Researcher: The target is a putative pterin-4-alpha-carbinolamine dehydratase from Neptunomonas.

Target sequence: MSLEQKTCEACRADAPRVEGDALLHYLEQVSQWTLIDESTEAKISRVYTFADFATAWSFVDKVAALAEAEDHHPKLILEWGKVEVCWWTHKITGLHQNDFICAAKTDRIFAQSTDTES

Starting nanobody: EVQLVESGGGLVQAGGSLRLSCVASGITLENLILAWYRQPPGNERDWVATIFGRLLWYADSVKGRFTVSRDNAKNTLYLQMNSLEPEDTATYYCWDFNNKIWGQGTLVTVSS

Modeller: Every structure and outcome here is a computed prediction, and no binding has been measured.

Researcher: Numbering sequentially along each chain, what does Leu55 to Ile in the binder's CDR2 do?

Modeller: It is predicted to weaken binding. Leu55 rests against the target's Asp37, Thr40 and Ala42, whereas the variant cannot be placed reliably. Isoleucine is equally hydrophobic but branches nearer the backbone, so shape may matter here.

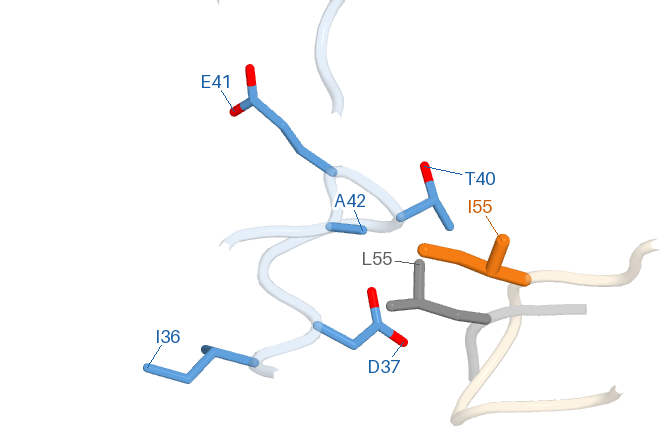
Binder Leu55 to Ile beside Asp37, Thr40 and Ala42, with the old side chain gray, the new one orange and target residues blue. In every panel, a dashed line is a polar contact in that particular model; the text goes by what most predictions agree on, which may be fewer bonds.

Researcher: What about Gly53 to Gln in CDR2, together with Trp95 to Met in CDR3?

Modeller: The modelled interface improves, and this variant becomes the parent, the design that further substitutions build on. Gly53 only grazes the target's Asp37, while glutamine has a side chain to lay against it. Neither residue at 95 makes steady target contact. The added contact may help, but the two effects cannot be separated.

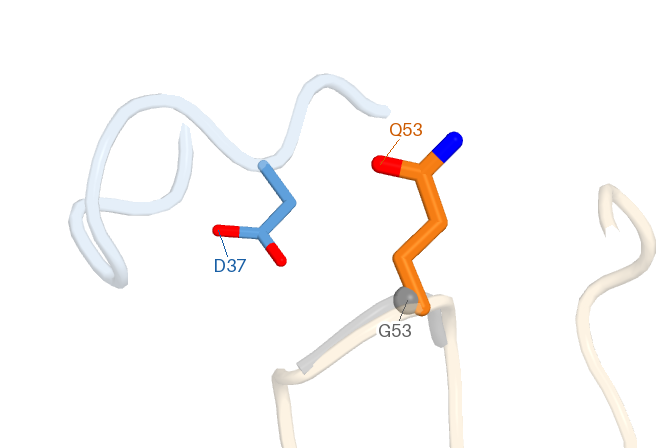
Binder Gly53 to Gln beside the target's Asp37.

Researcher: And if that Gln53 goes to Glu?

Modeller: Predicted binding is essentially unchanged, so glutamine stays. Glutamate keeps the contact with the target's Asp37 but brings a like charge close to it, apparently at little net cost.

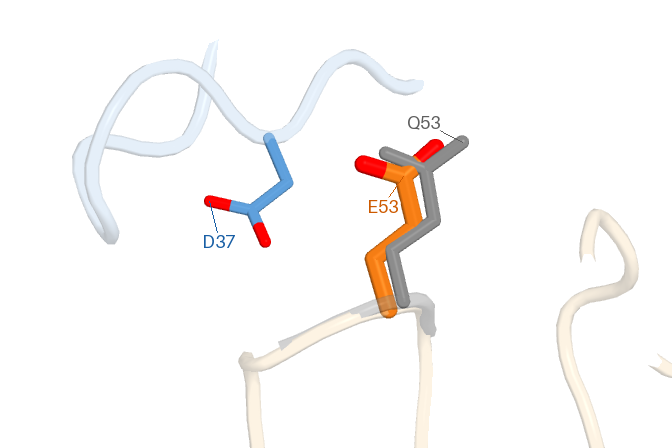
Binder Gln53 to Glu beside the target's Asp37.

Researcher: How does Leu55 to Asn fare with Phe97 to Leu in CDR3?

Modeller: It scores far below the parent, with no dependable binding arrangement. In the parent, Phe97 covers Leu24, Leu27 and Glu28 on a target helix. Shrinking it while making position 55 polar could disturb both patches, though the blame cannot be apportioned.

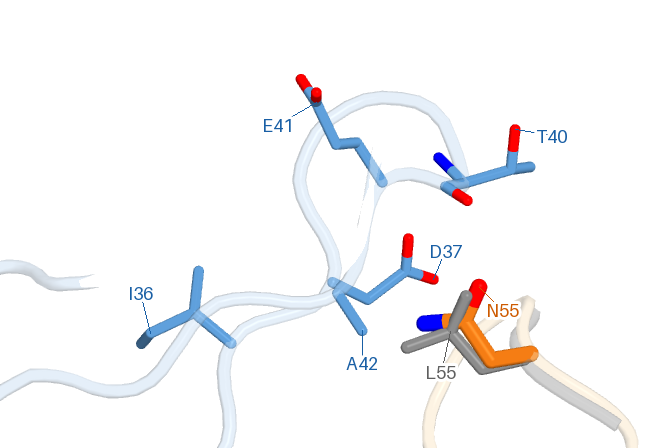
Binder Leu55 to Asn near the target's Asp37, Thr40 and Ala42, with the variant overlaid on the parent's pose.

Researcher: What happens with Arg54 to Val in CDR2?

Modeller: The variant is predicted to bind worse. Arg54 forms a backbone hydrogen bond with the target's Asp37, but valine merely brushes Asp37 and Thr40. Valine has the same backbone atoms, so its branching may shift the loop. It also removes a positive charge beside an acidic residue.

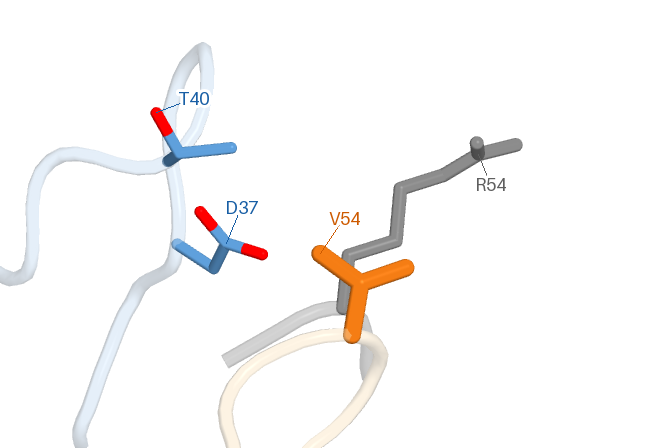
Binder Arg54 to Val near the target's Asp37 and Thr40.

Researcher: And Phe52 to Asn, in the same loop?

Modeller: The modelled interface deteriorates sharply. Phe52 lies along Leu35, Ile36 and Asp37 of a target strand, and with asparagine the docking becomes uncertain. A small amide probably cannot replace the broad nonpolar face of the ring.

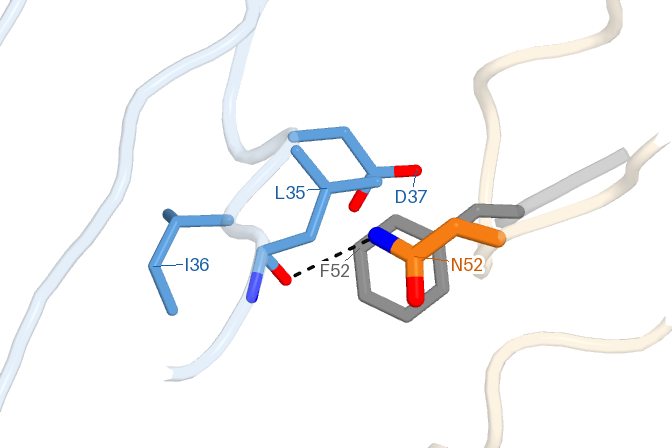
Binder Phe52 to Asn beside the target's Leu35, Ile36 and Asp37.

Researcher: What does Leu55 to Ser give?

Modeller: Predicted binding is much weaker, and no clear pose emerges. Serine is short and polar, so it likely leaves unfilled the space leucine occupies between the target's Asp37, Thr40 and Ala42.

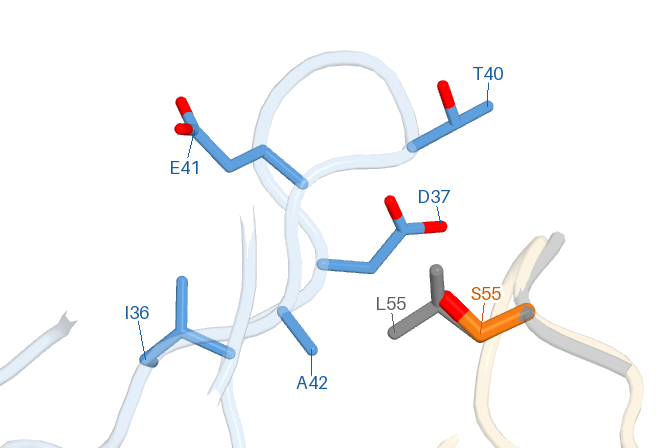
Binder Leu55 to Ser near the target's Asp37, Thr40 and Ala42, superimposed on the parent's pose.

Researcher: Suppose Ile33 to Tyr in CDR1 is combined with Leu55 to Ile?

Modeller: That pair scores far below the parent and cannot be positioned with confidence. Ile33 makes a hydrophobic contact with the target's Leu35, which a bulky tyrosine might crowd. However, Ile55 is already unfavorable in the starting design, so tyrosine's share is unclear.

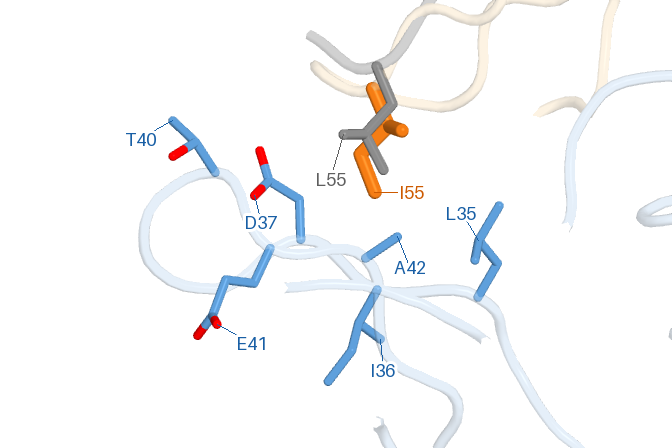
Binder Leu55 to Ile, with the target's Leu35, Asp37, Thr40 and Ala42.

Researcher: What about Leu55 to His?

Modeller: It is predicted to bind worse. Histidine hydrogen bonds to the target's Asp37 and still touches Ala42, but loses Thr40. Hydrogen bonds also disappear elsewhere, from binder Tyr37 to target Asp21 and from binder Arg54 to target Asp37. The new bond seems to come at the expense of the wider fit.

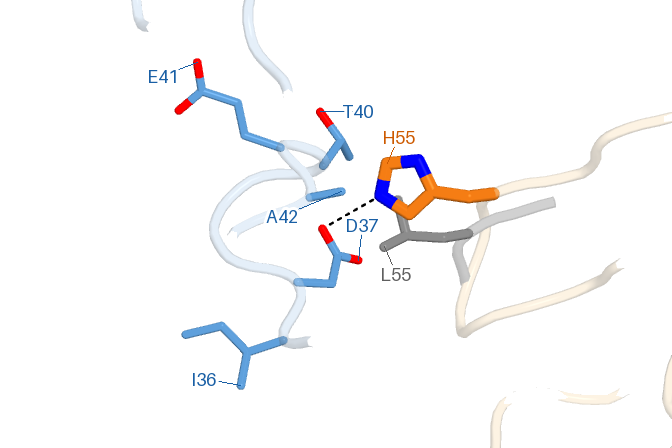
Binder Leu55 to His beside the target's Asp37, Thr40 and Ala42.

Researcher: How does Phe97 to Asn do?

Modeller: The substitution is predicted to weaken binding greatly. The ring's contacts with the target's Leu24, Leu27 and Glu28 give way to an uncertain placement. Those leucines offer an amide no side-chain hydrogen bonds, and probably need a large nonpolar partner.

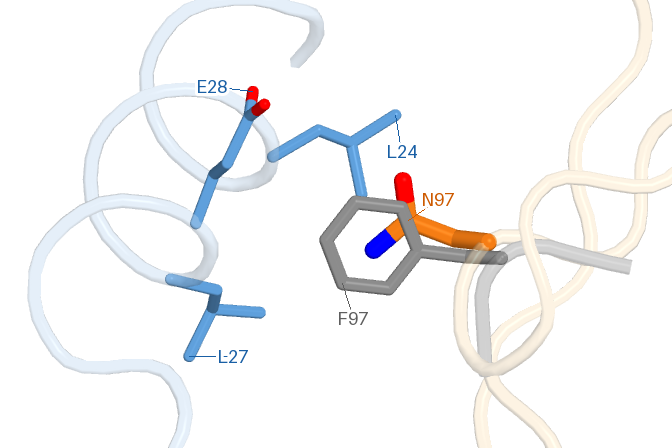
Binder Phe97 to Asn beside the target's Leu24, Leu27 and Glu28.

Researcher: And Trp57 to Met in CDR2?

Modeller: The modelled interface deteriorates badly, leaving no trustworthy pose. Trp57 sits against the target's Glu19 and Leu23, where a loop meets the helix. Methionine is hydrophobic too, but presumably too narrow and flexible to stand in for the flat indole.

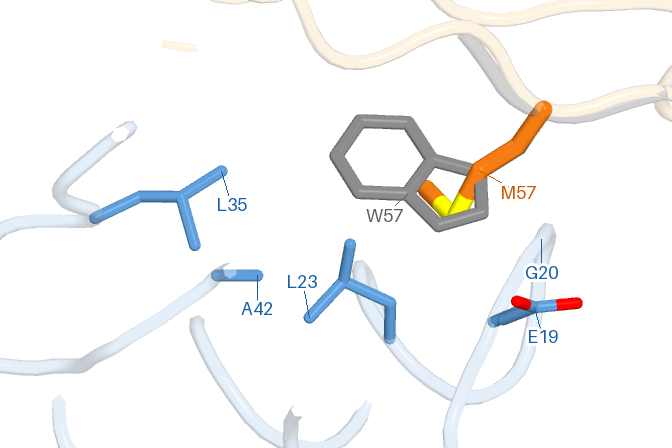
Binder Trp57 to Met near the target's Glu19 and Leu23, with the variant overlaid on the parent's pose.

Researcher: What does its neighbor do, Leu56 to Ile?

Modeller: Predicted binding is stronger, and this is the new parent. Neither side chain consistently touches the target, but binder Trp57 gains a hydrogen bond to the target's Glu19. Isoleucine favors an extended backbone and may help orient the tryptophan.

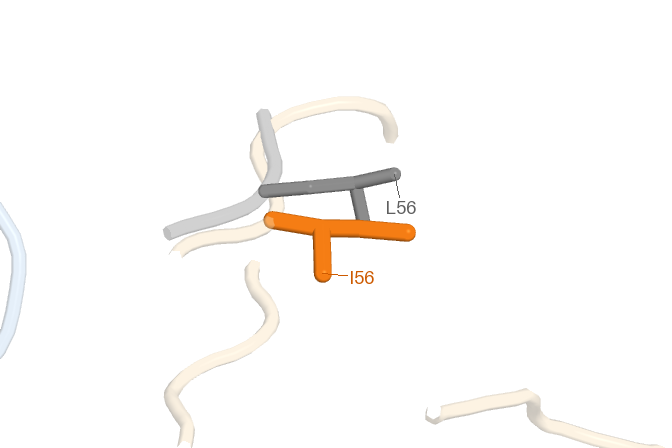
Binder Leu56 to Ile, with no target residue near enough to draw.

Researcher: What comes of Glu30 to Arg in CDR1, plus Phe97 to His?

Modeller: The variant scores well below the parent. Position 30 has no steady target contact either way. His97 still meets the target's Leu24 and Glu28 but loses Leu27. A smaller, more polar ring is a plausible cause, although the charge reversal at 30 could contribute.

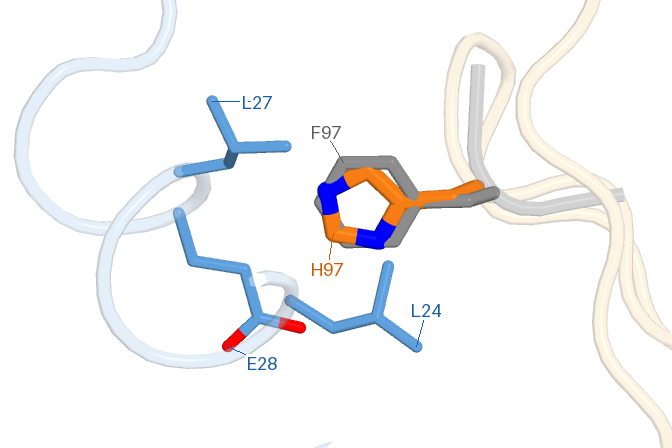
Binder Phe97 to His beside the target's Leu24, Leu27 and Glu28.

Researcher: And Leu55 to Ile with Lys100 to Arg in CDR3?

Modeller: It is predicted to bind much worse. Ile55 here keeps leucine's contacts with the target's Asp37, Thr40 and Ala42, and arginine only skims Glu28, as the parent's lysine does. Binder Trp57 loses its hydrogen bond to Glu19, but otherwise the contacts explain little of so large a drop.

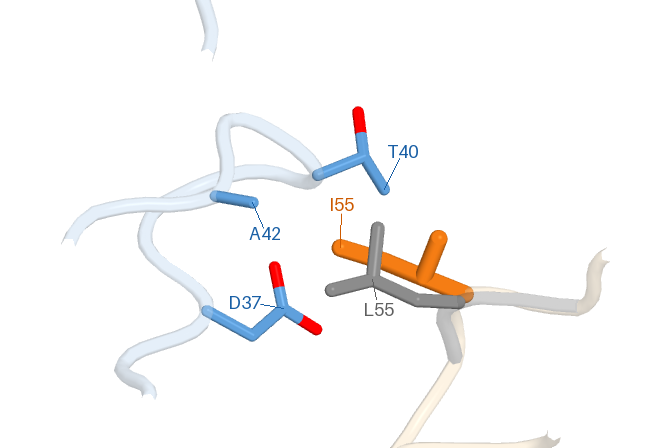
Binder Leu55 to Ile beside the target's Asp37, Thr40 and Ala42.

Researcher: What about Thr50 to Val in CDR2?

Modeller: It is predicted to strengthen binding, and is carried forward. Threonine hardly reaches the target's Gly20 and Leu24, while valine settles against both. The shapes are similar, but a methyl replaces the hydroxyl, which likely suits this nonpolar spot.

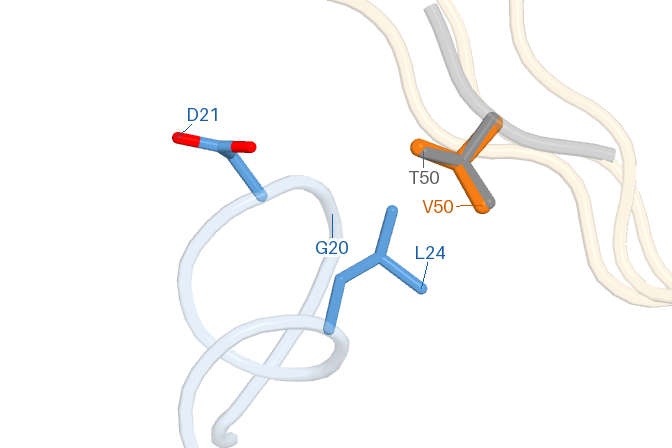
Binder Thr50 to Val beside the target's Gly20, Asp21 and Leu24.

Researcher: How does Trp57 to Arg fare alongside Phe97 to Leu?

Modeller: Predicted binding is far weaker, and the pose is unresolved. The parent's Trp57 hydrogen bonds to the target's Glu19 and covers Gly20 and Leu23, while Phe97 covers Leu24, Leu27 and Glu28. Arginine could in principle pair with Glu19, but both aromatic rings are gone, and either loss may be responsible.

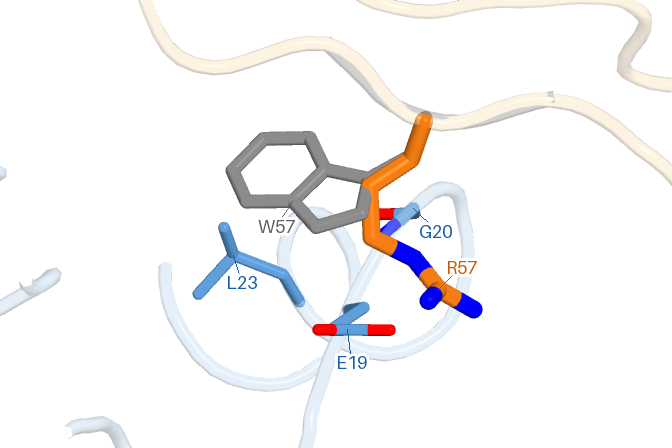
Binder Trp57 to Arg near the target's Glu19, Gly20 and Leu23, superimposed on the parent's pose.

Researcher: Which design is best overall?

Modeller: The one carrying Thr50 to Val, Gly53 to Gln, Leu56 to Ile and Trp95 to Met. It scores far above the starting design, and its interface is predicted with confidence.

Final sequence: EVQLVESGGGLVQAGGSLRLSCVASGITLENLILAWYRQPPGNERDWVAVIFQRLIWYADSVKGRFTVSRDNAKNTLYLQMNSLEPEDTATYYCMDFNNKIWGQGTLVTVSS

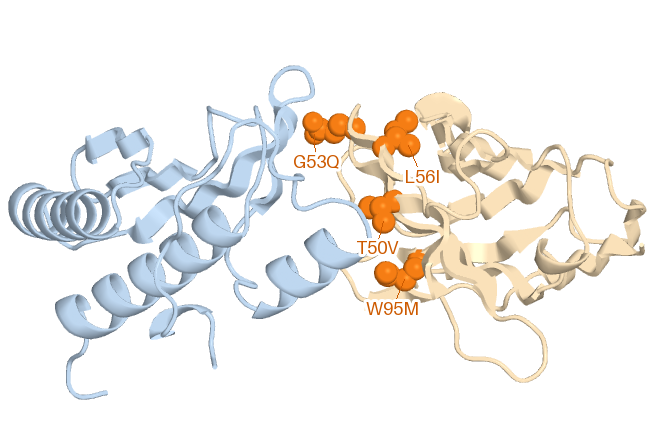
The final complex, with the target pale blue, the binder pale orange and the side chains that differ from the start as orange spheres.

Researcher: So what does this target want from a binder?

Modeller: The predictions favor large aromatic side chains over its nonpolar patches: Phe52 on the target's Leu35 to Asp37 strand, Trp57 by Glu19, Gly20 and Leu23, and Phe97 on Leu24, Leu27 and Glu28. Binder position 55 prefers leucine to every alternative tried, even isoleucine. Valine suits position 50, and isoleucine at 56 appears to help indirectly.

The target's acidic residues take polar partners. In the final model, Asp37 has both a backbone hydrogen bond and a salt bridge with binder Arg54, and contacts Gln53, where glutamate is also tolerated. Glu19 hydrogen bonds to Trp57, and Asp21 to the framework's Tyr37. Binder Ile33 and Trp47 add contacts, though neither is varied alone.

The predictions argue against smaller or more polar side chains at binder positions 52, 57 and 97, against valine at 54, and against trading Leu55's fit for a new hydrogen bond.